Shaping an antibody Fv against SdhE

This site on the FAD assembly factor SdhE posed a problem of mixed chemistry: its helices and loops set charged side chains beside hydrophobic ones. A binder had to cover the greasy surface without stripping water from charges it could not pair.

Target sequence: MDEARIKRLRWRTRRGTRELDALFGGWLDERFAGADEAQRQAFEELLDVQDPDLWDWVMGHAKATRPDWQAIIDDIRSRHRL

Starting Fv: VH: EVQLVESGAEVKKPGSSVKVSCKASGGTSSSYLSSWVRQAPGQGLEWMGRIFPKLGIPHYAQKFQGRVTITADESTSTAYMELSSLRSEDTAVYYCARALLTKRPPYLEYWGQGTTVTVSS VL: QSALTQPASVSGSLGQSVTISCTGTSSDVGDDNYFSWYQQHPGKAPNLMIYDTNRASGVSNRFSGSKSGNTASLTISGLQAEDEADYYCSSSTGNFDSVFGGGTKLTVL

Computed backbone of the complex, before any changes:
């Protein structure tokens, strides 16, 4: 596992909203190491999305614009019963 | 329709703590924030903090950081606010409120009846 | 500790209209400039009247909200005696913090 990659991702999961920090940091902690490279890359790209859109997706107000992103969002929602 | 019922009035001595409860009744499937707002006699509304019960994540106003603890028990639909190291200026009515997360940003849609806390020396 | 500025009081006669202003800084209202308005009668809990520029459920159409830049306005038309109350504006930050204005006492003459 590339420790430098994880450290950079850890910094990027700090969004400034405590809930988003917990949700995306939690996925990094619990899913990233077991994910295949396509899922890891999808997560990295998902972190470029603006916080209002991420919030709407995790709260179920809208769907993500990509199926691979939606799969990650669905996993987060399921783990937290959102 | 959600109704919020708060615990009864309390009289406290300086230096002690108070813990106010807020029990919700009436069904909702929506995620929500549980918030606490106080009002000293003759004064305006002052936001103290909130919690997202599904995640257990609180956030406090800077003024109360270190003295306030907000918790929630989803199984009983009850939120709690505990304020420690009480002073006479903490004499106020303490309101719980809920913001439904179906709106962005969330707005305080439901309010409890208020709990009077009197801190007397 | 409120960074939202409201007049301390406003007054109007029965049947007139009044407008209550609420002004924050860009840091207090965020980029989206979302405001809300609460009415409070003496001895009662606050009641949500306006969220952003929309009336809350059950609120009379005599109440309207508007905003421009960092300023929100609550307009009450056709003033009635029961409109005499304290009115608070509020804004929310990205961490879902709320901040309240100092409140405006409305007197109906």

All structures and binding effects were computed, not measured. Each step altered the template, meaning the best design so far, which stayed the same unless noted. Residues were numbered sequentially along each chain, not by an antibody scheme.

1. Light-chain aspartate 32, which had no steady target contact, was changed to tyrosine. The variant probably bound about equally, by prediction. The ring rested on target Pro52, apparently adding little.

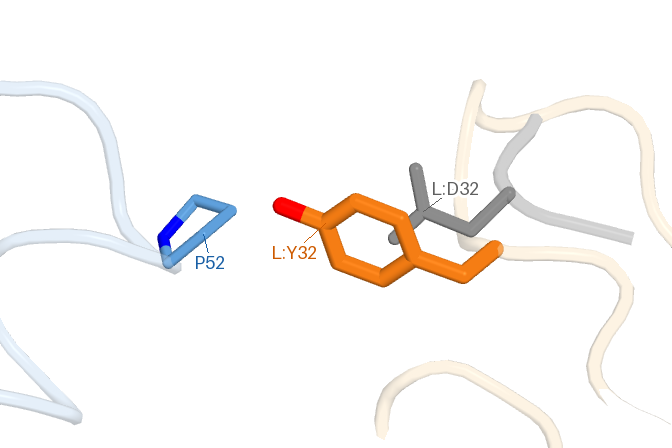
Light-chain aspartate 32 (gray) to tyrosine (orange), with target Pro52 (blue). Each close-up shows one of several predicted models, with close polar atoms joined by dashes; the discussion ignores those that don't recur across predictions.

2. Heavy-chain arginine 104, which touched target Pro52 and paired with Asp56, went to phenylalanine; light-chain asparagine 95, hydrogen-bonded to the target's Arg18 backbone, went to threonine. Modelling suggested poorer binding. No reliable pose emerged, but phenylalanine could not have kept the salt bridge.

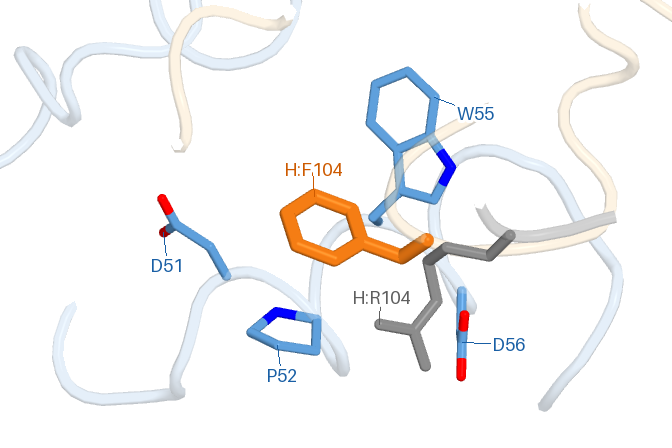
Heavy-chain arginine 104 to phenylalanine, with target Pro52 and Asp56.

3. Heavy-chain leucine 55, against target Glu19, Leu23 and His80, went to tyrosine, and heavy-chain isoleucine 57, against target Arg18 and Glu19, to tryptophan. The variant was predicted to bind worse. Its placement was uncertain; two large rings may have crowded CDR-H2.

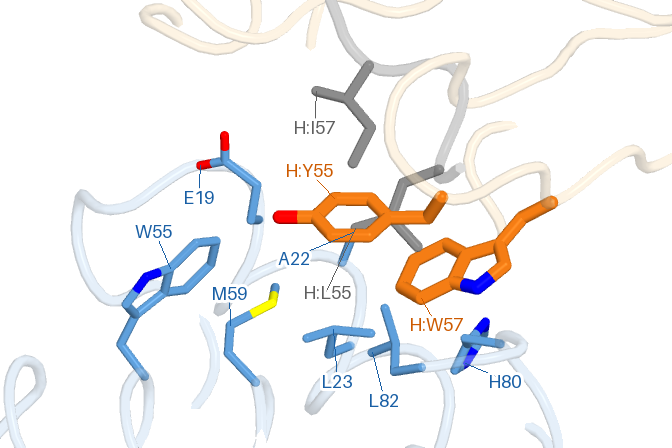
Heavy-chain leucine 55 to tyrosine and isoleucine 57 to tryptophan, with target Glu19, Leu23 and His80.

4. Heavy-chain isoleucine 57, on target Arg18 and Glu19, went to glycine, and light-chain phenylalanine 96, on target Trp55, to tyrosine. Computed binding was impaired, and the geometry was unresolved. Lost packing or a buried hydroxyl could have been responsible.

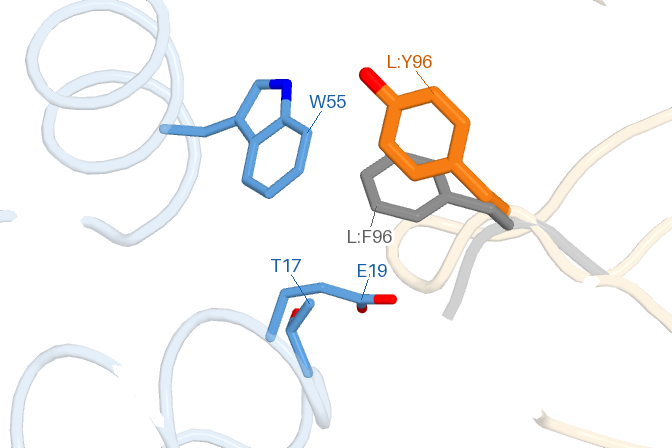
Light-chain phenylalanine 96 to tyrosine, overlaid on the template's pose, with target Trp55.

5. Heavy-chain arginine 50, salt-bridged to target Glu19, went to phenylalanine, and heavy-chain threonine 102, grazing target His61, to leucine. Binding appeared diminished in the model. The new contacts were unclear, but the target glutamate plausibly missed its countercharge.

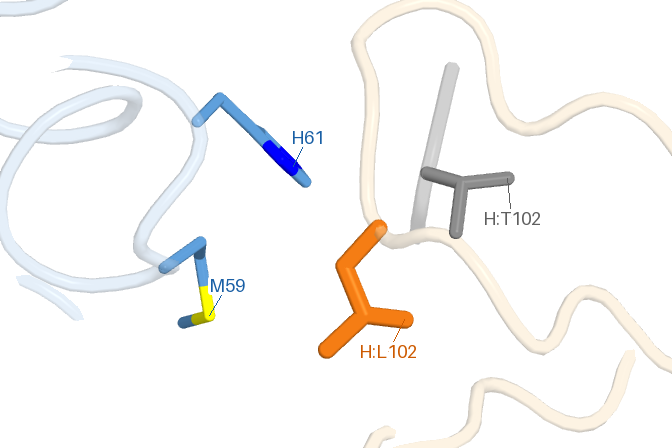
Heavy-chain threonine 102 to leucine, with target Met59 and His61.

6. Heavy-chain histidine 59, which lay against target Arg18, was changed to arginine. The prediction was that it probably bound worse. No dependable pose resulted, though repulsion between the two arginines was a reasonable explanation for this single change.

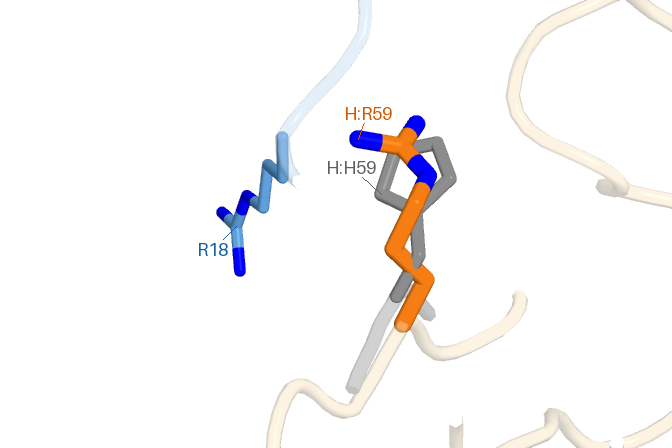
Heavy-chain histidine 59 to arginine, with target Arg18.

7. Heavy-chain isoleucine 57, on target Arg18 and Glu19, went to tyrosine, and heavy-chain arginine 104, paired with target Asp56, to histidine. Calculation suggested poorer binding, without settling the structure. Tyrosine may have been too bulky, or histidine too short and weakly charged.

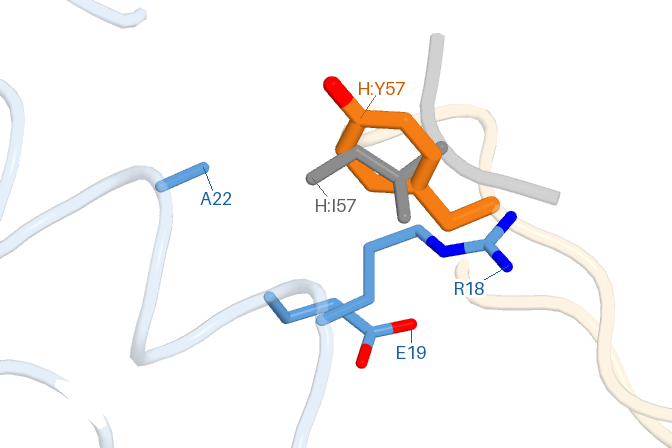
Heavy-chain isoleucine 57 to tyrosine, with target Arg18, Glu19 and Ala22.

8. Heavy-chain threonine 102, which only brushed target His61, was changed to proline. The variant was predicted to bind better and became the template. Proline packed against target Met59, and its backbone hydrogen-bonded to target Trp55. Heavy-chain Lys103 reached target His61, although heavy-chain Phe52, His59 and Leu101 each lost a contact. Proline restricts the backbone, so it may have held CDR-H3 in a shape suited to this patch.

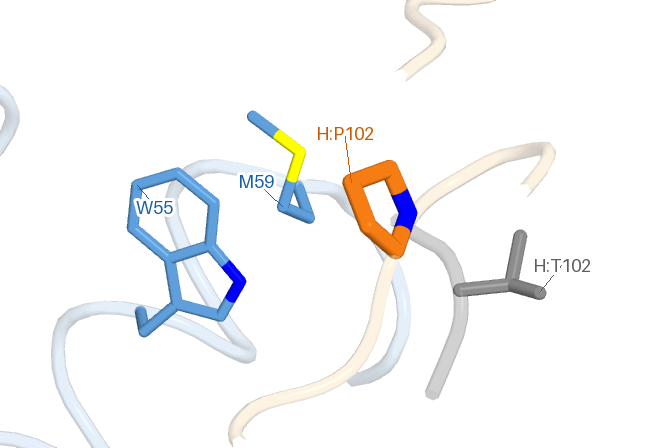
Heavy-chain threonine 102 to proline, the old binder overlaid on the new pose, with target Trp55 and Met59.

9. Heavy-chain serine 31 went to valine and heavy-chain proline 102 back to threonine; both had touched target Met59, and the proline also Trp55. Predicted binding was impaired. With no trustworthy pose, removing proline was the natural suspect, though valine could have contributed.

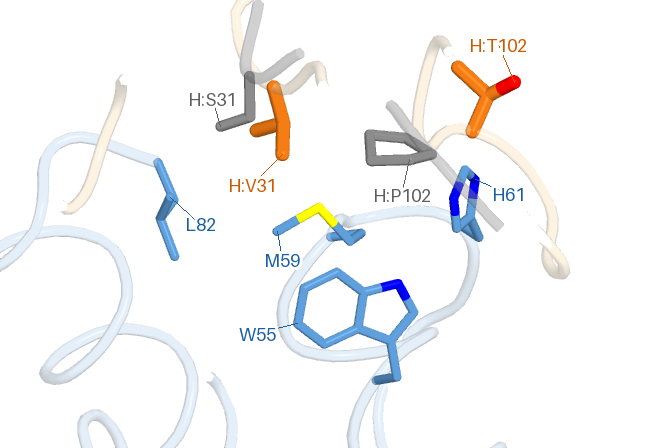
Heavy-chain serine 31 to valine and proline 102 to threonine, overlaid on the template's pose, with target Trp55 and Met59.

10. Heavy-chain lysine 103, on target His61, went to aspartate, and light-chain phenylalanine 96, on target Trp55, to tyrosine. Modelled binding appeared greatly diminished, and the contacts were uncertain. The charge reversal may have hurt, as may the hydroxyl shared with step 4.

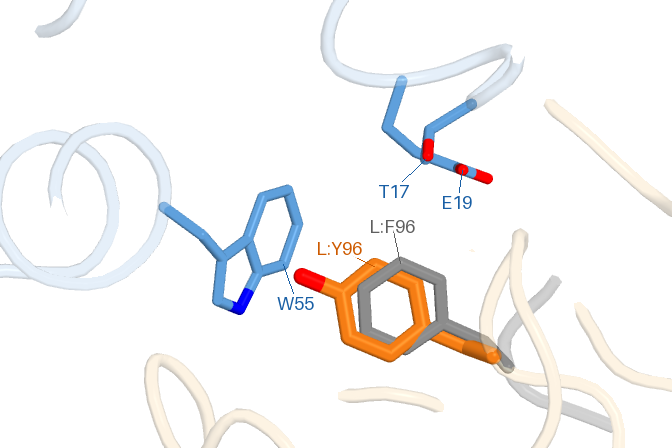
Light-chain phenylalanine 96 to tyrosine, overlaid on the template's pose, with target Glu19 and Trp55.

11. Heavy-chain leucine 55, on target Glu19 and His80, went to valine, and heavy-chain isoleucine 57, on target Arg18 and Glu19, to proline. By prediction, the variant probably bound far worse. It could not be placed reliably; valine perhaps fell short, or proline distorted CDR-H2.

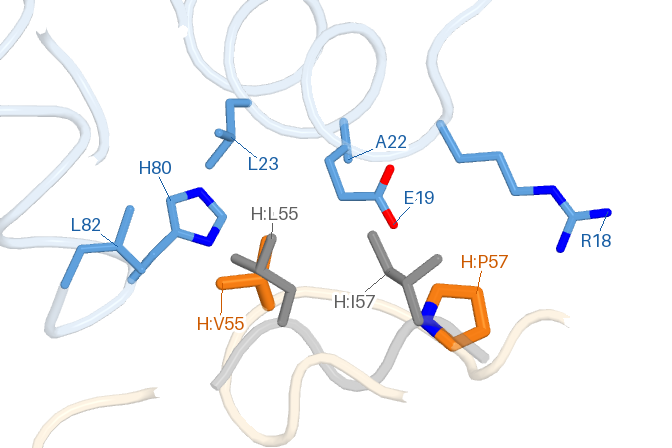
Heavy-chain leucine 55 to valine and isoleucine 57 to proline, overlaid on the template's pose, with target Arg18, Glu19 and His80.

12. Heavy-chain phenylalanine 52, against target Glu19 and Trp55, went to aspartate, and heavy-chain arginine 104, now only skimming the target around Pro52, to threonine. Modelling suggested much poorer binding and gave no clear pose. Trading a ring for an acid beside target Glu19 seemed the likelier cause.

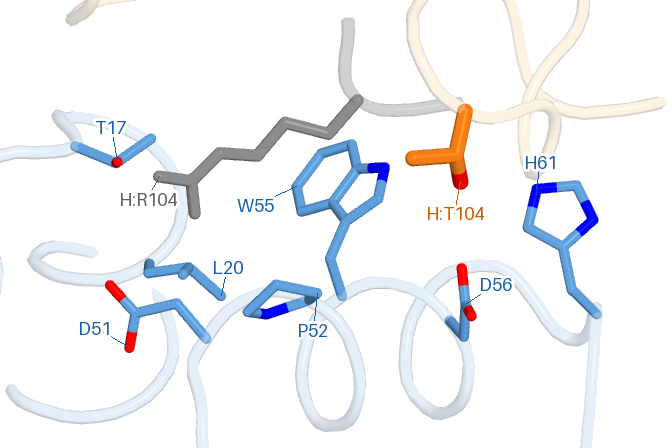
Heavy-chain arginine 104 to threonine, overlaid on the template's pose, with target Pro52, Trp55 and Asp56.

13. Light-chain aspartate 31, without steady target contact, went to arginine, and light-chain phenylalanine 96, on target Trp55, to leucine. The variant was predicted to bind far better and became the template. Leucine touched target Glu19 as well as Trp55, heavy-chain Phe52 gained target Met59 and Leu82, and heavy-chain Arg104 hydrogen-bonded to target Thr17. The smaller leucine may have let the surfaces settle together. The new arginine found no steady partner, but a longer-range charge effect could not be excluded.

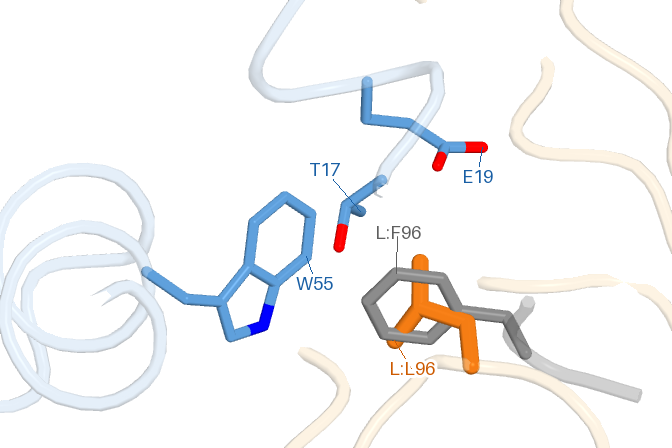
Light-chain phenylalanine 96 to leucine, with target Thr17, Glu19 and Trp55.

14. Heavy-chain phenylalanine 52, nestled among target Glu19, Trp55, Met59 and Leu82, was changed to glutamate. Computed binding was severely impaired, with no credible pose. Echoing step 12, this single change suggested that a largely hydrophobic patch bordered by an acid could not accommodate another negative charge.

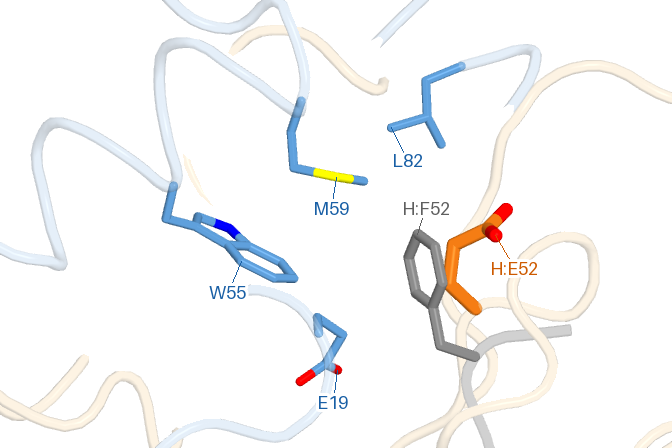
Heavy-chain phenylalanine 52 to glutamate, with target Glu19, Trp55, Met59 and Leu82.

15. Heavy-chain lysine 54, hydrogen-bonded to the target's Arg81 backbone, went to arginine, and heavy-chain proline 106, without steady target contact, to asparagine. Predicted binding appeared enhanced, and both changes entered the template. Arginine kept the hydrogen bond and packed against target Arg81 despite their like charges. The pose shifted: heavy-chain Leu33, Ile57 and His59 gained target Trp55, Ala22 and Thr17 respectively, while heavy-chain Phe52, Leu55 and Leu101 each gave up a contact. Arginine's broad, flat end or a freer CDR-H3 might have helped.

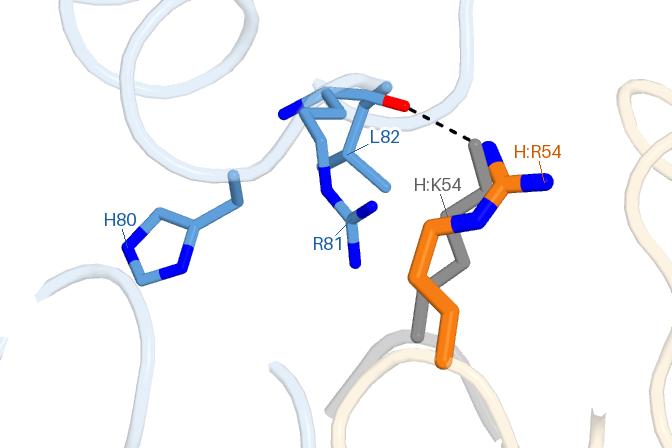
Heavy-chain lysine 54 to arginine, with target His80, Arg81 and Leu82.

16. Heavy-chain proline 102, now on target Gly60 and His61, went to leucine, and heavy-chain arginine 104, again paired with target Asp56, to tyrosine. The variant probably bound far worse, according to the model. Leucine touched target Met59 and made a backbone hydrogen bond to Trp55, but tyrosine merely grazed the target. The lost salt bridge or lost loop rigidity presumably outweighed the new contacts.

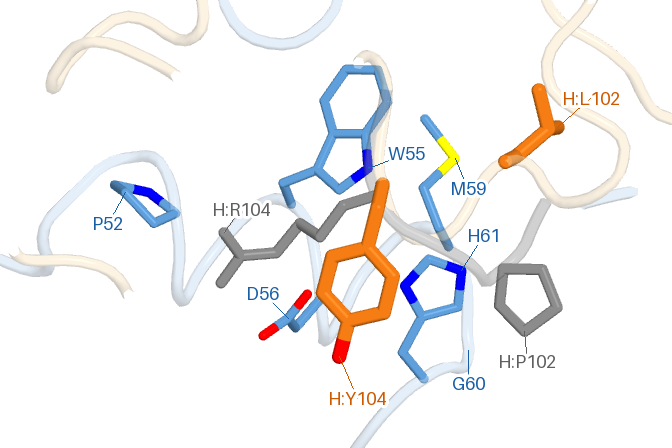
Heavy-chain proline 102 to leucine and arginine 104 to tyrosine, with target Trp55, Asp56 and Met59.

17. Heavy-chain histidine 59, which touched target Thr17 and Arg18 and hydrogen-bonded to the latter's backbone, went to arginine; light-chain glycine 94, brushing target Thr17, Asp51 and Pro52, went to asparagine. Calculation suggested much poorer binding. Both new residues made only glancing contact, and packing on target Gly16, Ala22 and Pro52 was lost despite gains elsewhere. As in step 6, an arginine seemed to fit poorly beside target Arg18.

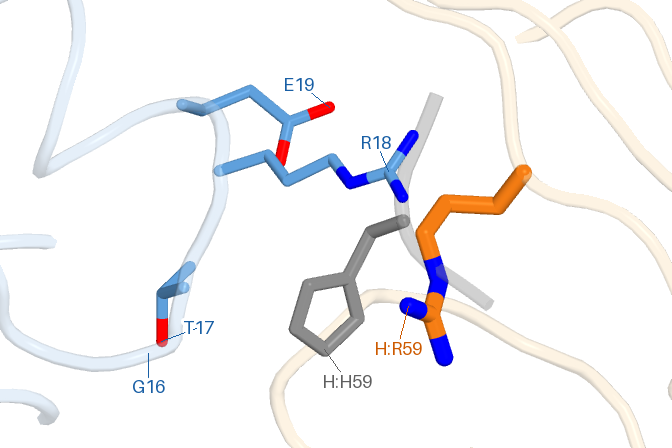
Heavy-chain histidine 59 to arginine, with target Thr17 and Arg18.

18. Heavy-chain leucine 55, on target Leu23 and His80, went to asparagine, and light-chain glycine 94, brushing target Thr17, Asp51 and Pro52, to isoleucine. Predicted binding was badly impaired, and the pose was indeterminate. A polar amide may have spoiled hydrophobic packing, or isoleucine lacked room.

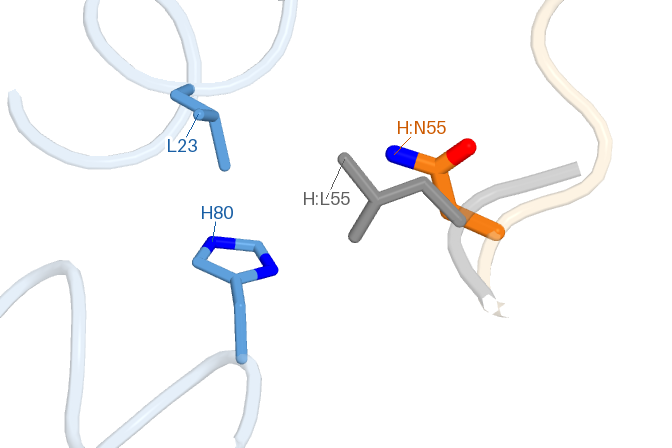
Heavy-chain leucine 55 to asparagine, overlaid on the template's pose, with target Leu23 and His80.

The best design came from step 15 and was predicted to bind far better than the start, with a confidently modelled interface. It carried heavy-chain Arg54, Pro102 and Asn106 and light-chain Arg31 and Leu96.

Final Fv: VH: EVQLVESGAEVKKPGSSVKVSCKASGGTSSSYLSSWVRQAPGQGLEWMGRIFPRLGIPHYAQKFQGRVTITADESTSTAYMELSSLRSEDTAVYYCARALLPKRPNYLEYWGQGTTVTVSS VL: QSALTQPASVSGSLGQSVTISCTGTSSDVGRDNYFSWYQQHPGKAPNLMIYDTNRASGVSNRFSGSKSGNTASLTISGLQAEDEADYYCSSSTGNLDSVFGGGTKLTVL

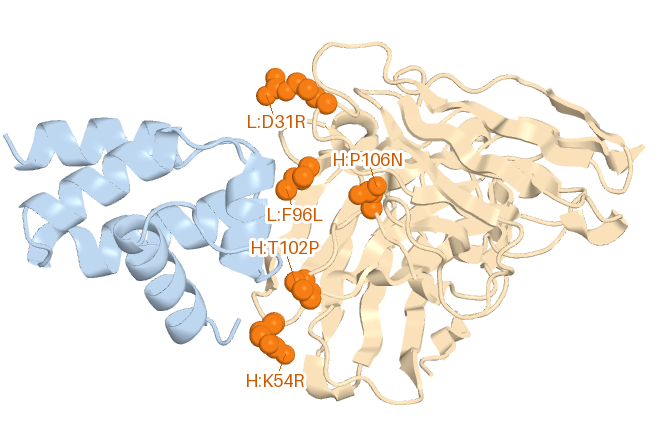
The final complex, with the target pale blue, the binder pale orange and side chains differing from the start as orange spheres.

The predictions favored hydrophobic packing supported by paired charges. Heavy-chain Phe52 covered target Glu19, Met59 and Leu82, while medium-sized aliphatic residues filled in around it: heavy-chain Leu55 on target Leu23 and His80, heavy-chain Ile57 on target Arg18, Glu19 and Ala22, and light-chain Leu96 on target Trp55. Heavy-chain Arg50 and Arg104 paired with target Glu19 and Asp56, and heavy-chain Arg54 and His59 hydrogen-bonded to the target backbone. Proline at heavy-chain 102 was the only gain isolated by a single change.

The predictions most directly disfavored an acid at heavy-chain 52 and arginine at heavy-chain 59. Paired changes also argued, less firmly, against resizing heavy-chain 55 and 57, removing either salt-bridging arginine, enlarging light-chain Gly94, or placing tyrosine at light-chain 96.